The starting design is a nanobody modelled against adenylate kinase from Saprospira. All structures and binding effects described here are computed predictions, not measurements.

Target sequence: MNFKSMKTLLLLEPPYAVYSLEVEELALQEDYYYLSLSDLFMQEAGSKSALGQSLGELDAKDRYKQLMQSKLRKLPRNIKAGWLLDPDCISSLEEAQALKELLEELNHPLDAIIIGQATAENLLAEVPDYEDKETAAEEIKDYFVKLLPGILQIFPEVPQLELSEQDDWKALHKQIRKLLRGTTQEN

Starting nanobody: QVQLVESGGGLVQAGGSLRLSCAASGFTGRVWRMEWYRQAPGKEREGLAGIYIRGHGTRYADSVKGRFTISRDNAKNTVYLQMNSLKPEDTAVYYCNVKTKAVGEPSEDYWGQGTQVTVSA

Residues are numbered sequentially along each chain, not by an antibody scheme. In CDR1, R30 forms salt bridges with target E24 and E25, while W32 lies against target V18, L21 and E126. Binder E35 and the G50 backbone hydrogen-bond to Y130, in a target loop. In CDR2, R54 pairs with target E24, D39 and D86, and R59 with target E131 and E139. CDR3 rests K101 against target V18. Each candidate is compared with its parent, the best design so far.

## Candidate 1: G47D

There is reason to expect that G47D makes binding much weaker. The framework glycine only grazes target Y130, and with aspartate the nanobody cannot be placed reliably. A charged side chain may fit poorly here, but so slight a contact explains little. The parent stays.

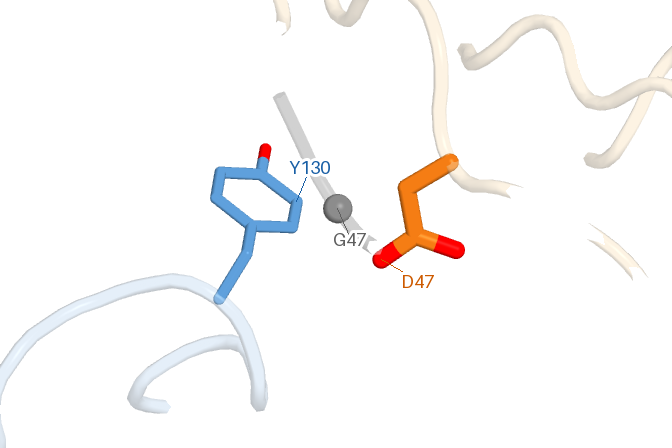
G47D beside target Y130, with the old side chain gray, the new one orange and target residues blue. These views use one predicted model apiece and draw its polar contacts as dashes; the description keeps to bonds found in a majority of the models.

## Candidate 2: R30N

R30N, when placed in the parent, shifts predicted binding favorably. Arginine's salt bridges to target E24 and E25 give way to asparagine lying against target L21. A compact neutral residue may suit this helix surface better, since exposed salt bridges often repay little of their desolvation cost. R30N is carried forward.

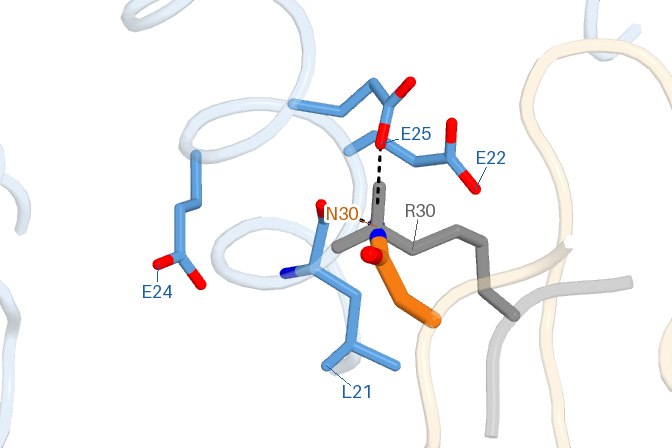
R30N with target L21, E22, E24 and E25.

## Candidate 3: A102Y

Following A102Y, the modelled complex shows improved binding. The CDR3 alanine hardly reaches target E22, whereas tyrosine lies against both E22 and W169. The binder also gains hydrogen bonds from the V103 backbone to target E22 and from S107 to target E126, suggesting that the ring helps seat the whole loop. A102Y is kept.

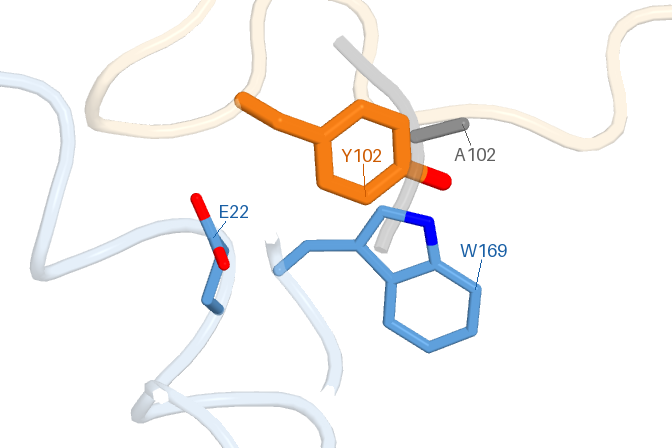
A102Y with target E22 and W169, the old binder superimposed on the new pose.

## Candidate 4: I53S, V103S, G104F

Together, I53S, V103S and G104F make predicted binding much weaker. Binder V103 nestles among target V18, Y19, E22, E165 and L172; serine here makes only glancing contacts. Binder F104 takes up target V18, Y19 and E165, where glycine merely brushed Q166, so the ring may displace its neighbor. Binder S53 skims target L21, and hydrogen bonds to target E126 and E131 disappear. No substitution can be singled out, and none is kept.

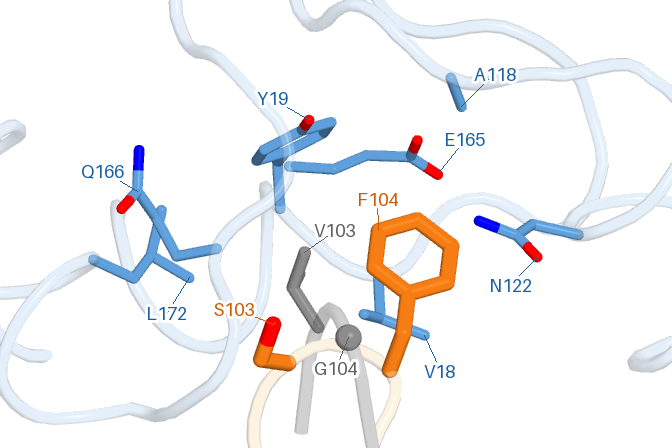
V103S and G104F amid target residues including V18, Y19, E165, Q166 and L172.

## Candidate 5: A49V, G55Y, V103P

Computed affinity following A49V, G55Y and V103P turns out far lower. No dependable pose emerges. In the parent, A49 lightly touches target Y130, and G55 target S38 and D88, so larger residues might crowd either spot. Proline also lacks the backbone NH with which V103 presumably bonds to target E22. The causes cannot be separated, and the parent stands.

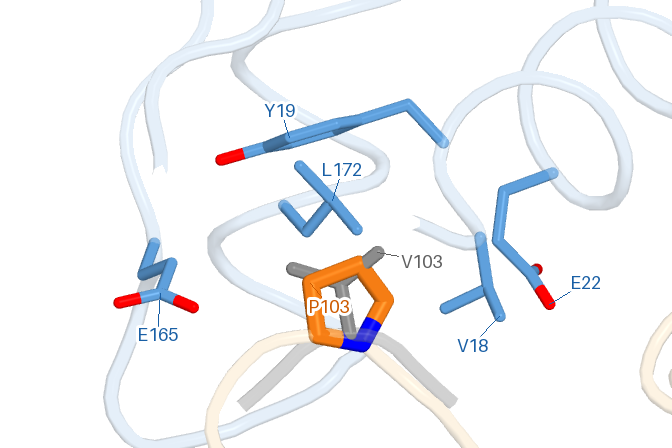
V103P with target V18, Y19, E22, E165 and L172.

## Candidate 6: N30Y, G55Y, G104N

Per the model, binding after N30Y, G55Y and G104N moves sharply downward from the parent. The binder's placement becomes uncertain. A bulky ring replaces the asparagine lying on target L21, and two loop glycines with marginal contacts acquire side chains. G55Y is shared with the previous candidate, which makes it suspect without isolating it. All three are dropped.

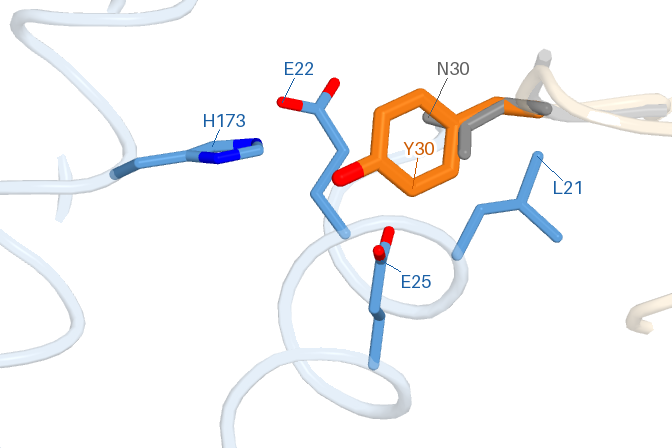
N30Y with target L21, E22, E25 and H173, the variant superimposed on the parent's pose.

## Candidate 7: I53S

We can expect I53S alone to make binding weaker. Isoleucine has no consistent target contact in this parent, and serine only skims target L21. Yet binder Y52 loses its hydrogen bond to target E131, while K101 loses packing, and S107 a hydrogen bond, with target E126. The branched hydrophobe may support the binding geometry indirectly, and it stays. The same losses appear in candidate 4, so I53S probably explains part of that larger drop.

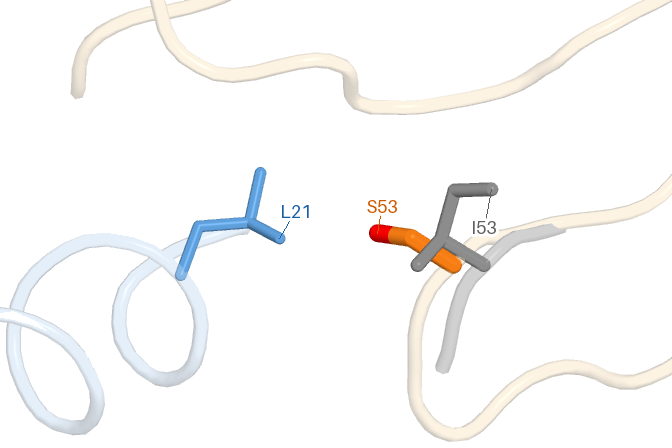
I53S beside target L21.

## Candidate 8: N30P, K99V, V103S

Placed in the parent, N30P, K99V and V103S shift modelled binding favorably. Proline keeps the contact with target L21, and neither residue at binder position 99 engages the target steadily. S103 gives up much of valine's packing but retains target Y19 and the backbone bond to E22, while its hydroxyl adds hydrogen bonds to E22 and the Y19 backbone. Binder E105 gains a bond to the target W169 backbone, and Y52 and R59 settle against target E131 and Y130, respectively.

Serine's polar fit is an attractive explanation, but V103S also appears in candidate 4, so context seems to matter and the credit belongs to the set. All three are carried forward.

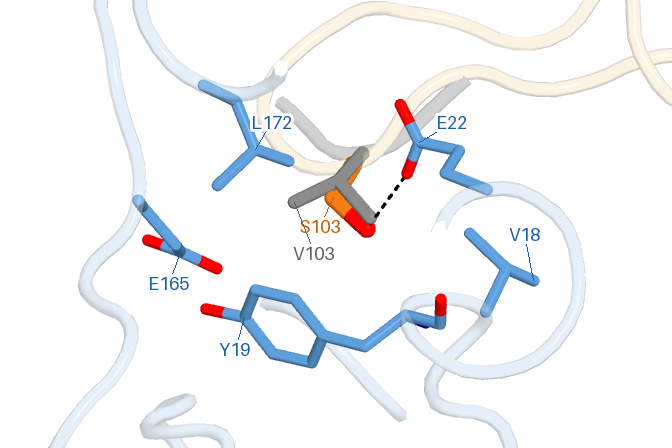
V103S with target V18, Y19, E22, E165 and L172.

## Candidate 9: P30V, G47L, L48P

Following P30V, G47L and L48P, the complex shows severely impaired binding in the prediction. There is no trustworthy pose to inspect. In the parent, P30 meets target L21, while G47 and L48 sit at the fringe of target Y130. Added bulk and a proline could distort this framework strand, though that is conjecture. The parent is retained.

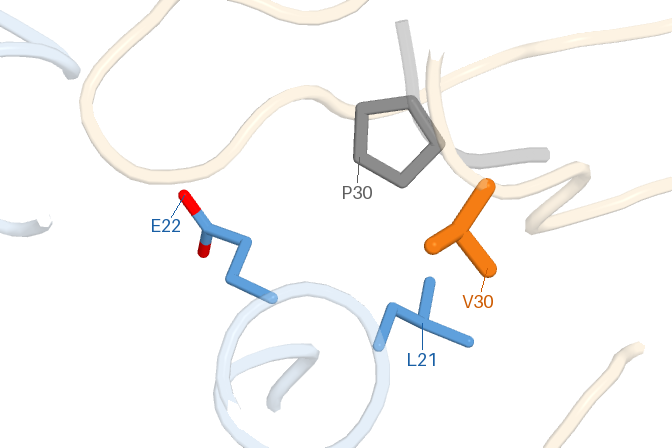
P30V with target L21 and E22, the variant overlaid on the parent's pose.

## Candidate 10: Y102N

Y102N makes predicted binding weaker. Tyrosine now spans target E22, W169 and H173, whereas asparagine reaches only W169. Binder S103 also lets go of target Y19, and R54 of target L21. The small amide seems unable to bridge the two helices as the ring does, so tyrosine stays.

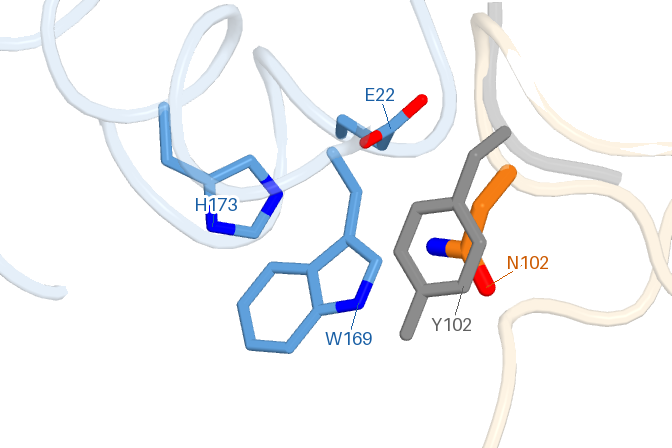
Y102N with target E22, W169 and H173.

## Candidate 11: L48E

Predicted affinity following L48E turns out essentially unchanged. Leucine and glutamate alike only graze target Y130, so this framework side chain probably contributes little to the interface. The substitution is not adopted.

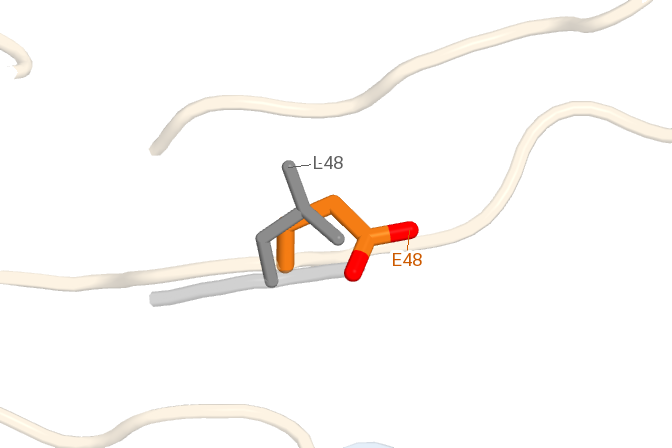
L48E, with no target residue near enough to be drawn.

## Candidate 12: S103K

In the model, binding after S103K falls far below the parent's. Lysine preserves the packing against target Y19 and the backbone bond to E22, but loses the hydroxyl's hydrogen bonds. Binder R33 also loses its bond to the target E126 backbone, although N74 picks up target M42. Even among acidic neighbors, a long cation apparently cannot replace a short, well-placed hydroxyl. Serine stays.

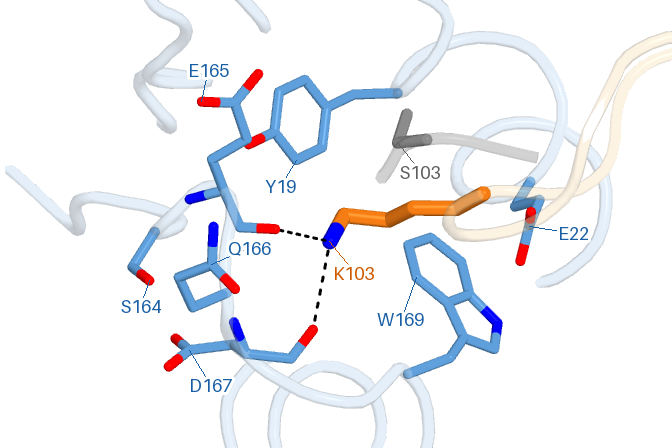
S103K amid target residues including Y19, E22, E165, D167 and W169.

## Candidate 13: G50L

G50L is expected to make binding much weaker. Glycine's backbone hydrogen bond to target Y130 is replaced by leucine packing against P128, Y130 and E131. Binder A49 takes over a backbone bond to that tyrosine, but E35 no longer packs against it, and R54 leaves target L21. Despite its new contacts, leucine probably wedges apart a close fit. Glycine is retained.

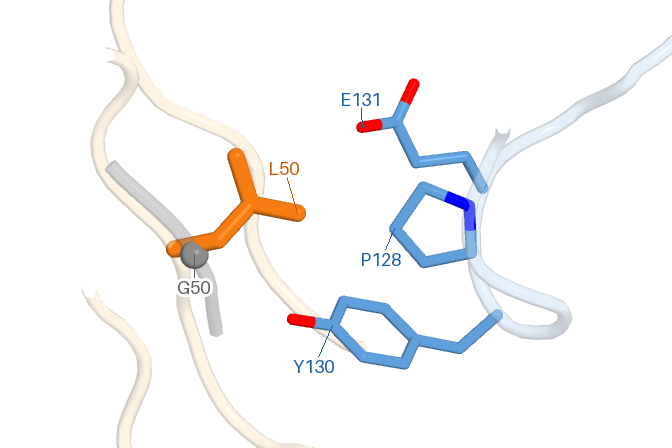
G50L with target P128, Y130 and E131.

## Candidate 14: Y52L

Introduced into the parent, Y52L shifts computed binding very unfavorably. Tyrosine lies against target Y16 and E131 and hydrogen-bonds to the latter; leucine makes no lasting contact. Binder R33 and K101 also lose contacts with target E126, and S103 its bond to target Y19. Hydrophobicity alone seems insufficient without the ring's reach and hydroxyl, and Y52 stays.

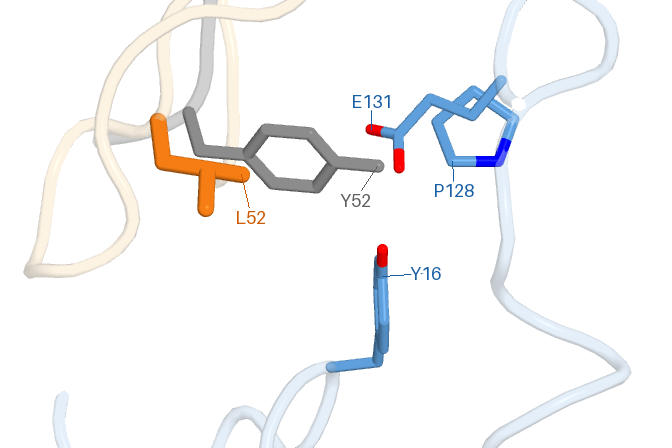
Y52L with target Y16, P128 and E131.

## Candidate 15: Y102Q

Following Y102Q, the modelled complex shows impaired binding. Like asparagine, glutamine keeps target W169 but loses E22 and H173. Binder S103 gains a backbone bond with target W169 while losing its bond to Y19, and packing on target E126 and Y130 thins. A longer amide apparently still cannot stand in for a broad aromatic face. The parent stands.

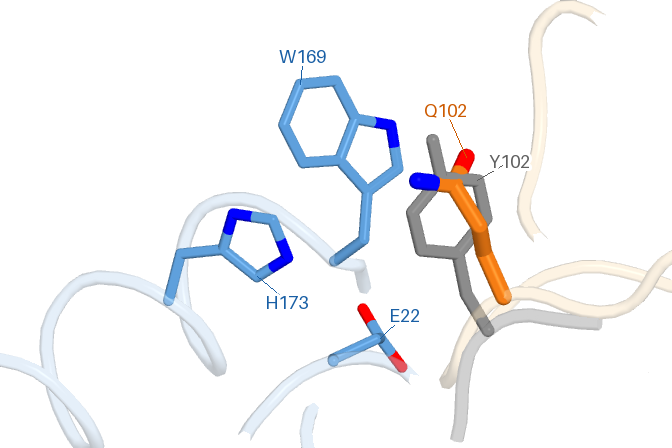
Y102Q with target E22, W169 and H173.

## Candidate 16: L48W, R54F, Y102H

L48W, R54F and Y102H together make predicted binding far weaker. No convincing pose is found. Phenylalanine cannot reproduce arginine's salt bridges to target E24, D39 and D86, which is a plausible cause. However, histidine also shrinks the ring facing target W169, and tryptophan adds framework bulk near target Y130, so the blame is unresolved. None is kept.

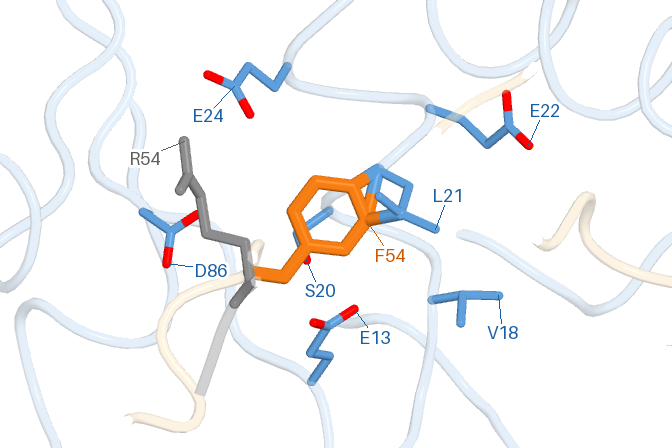
R54F amid target residues including L21, E24 and D86.

## Candidate 17: A49I, I53H, G104R

Modelled affinity following A49I, I53H and G104R turns out much lower. Binder position 49 still only brushes target Y130. H53 keeps the contact isoleucine now makes with target L21 and adds a hydrogen bond to E24. R104 reaches target E165 and forms a salt bridge with D167, where glycine grazed Q166. Against these gains, binder R54, R59 and S103 lose contacts with target L21, Y130 and Y19, respectively. The contacts do not readily explain so large a drop, and the parent stays.

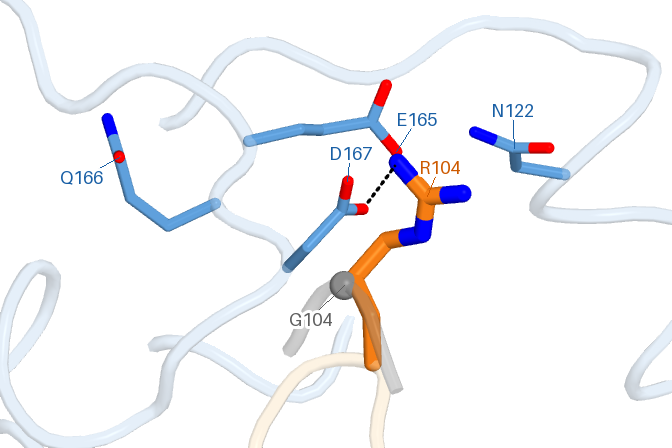
G104R with target N122, E165, Q166 and D167.

## What the target favors

The best design is candidate 8, carrying R30P (by way of asparagine), K99V, A102Y and V103S. It is predicted to bind far better than the start.

Final nanobody: QVQLVESGGGLVQAGGSLRLSCAASGFTGPVWRMEWYRQAPGKEREGLAGIYIRGHGTRYADSVKGRFTISRDNAKNTVYLQMNSLKPEDTAVYYCNVVTKYSGEPSEDYWGQGTQVTVSA

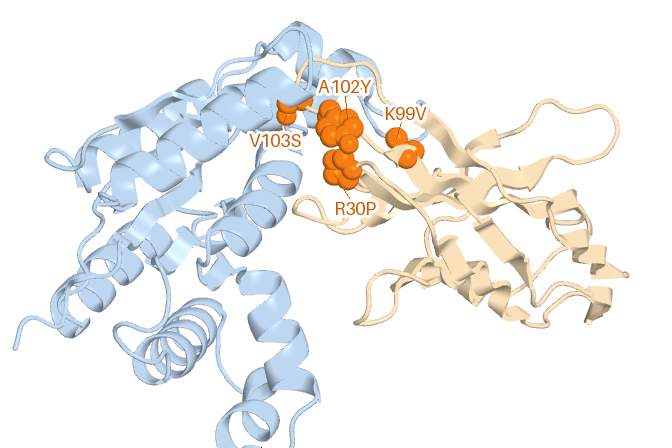
The final complex, with the target pale blue, the binder pale orange and side chains that differ from the start as orange spheres.

The predictions favor aromatic rings and short hydrogen-bonding groups, flanked by arginines facing acidic patches. Single substitutions give the clearest evidence: the binder does best with tyrosine at 102 across target E22, W169 and H173, serine at 103 bonding to target Y19 and E22, tyrosine at 52 against target Y16 and E131, glycine at 50 beside target Y130, and isoleucine rather than serine at 53. At binder position 30, a compact neutral residue on target L21 is preferred to arginine.

The modelled interface also rests on binder W32 against target V18 and L21, E35 against target Y130, and R54 and R59 against target carboxylates, although none of these is tested alone.

The predictions discourage trading either tyrosine for the smaller residues tried, putting lysine at binder position 103, or adding side chains to binder G47 and G50, and less certainly G55. Extra contacts or complementary charges do not by themselves improve predicted binding when the existing fit is disturbed.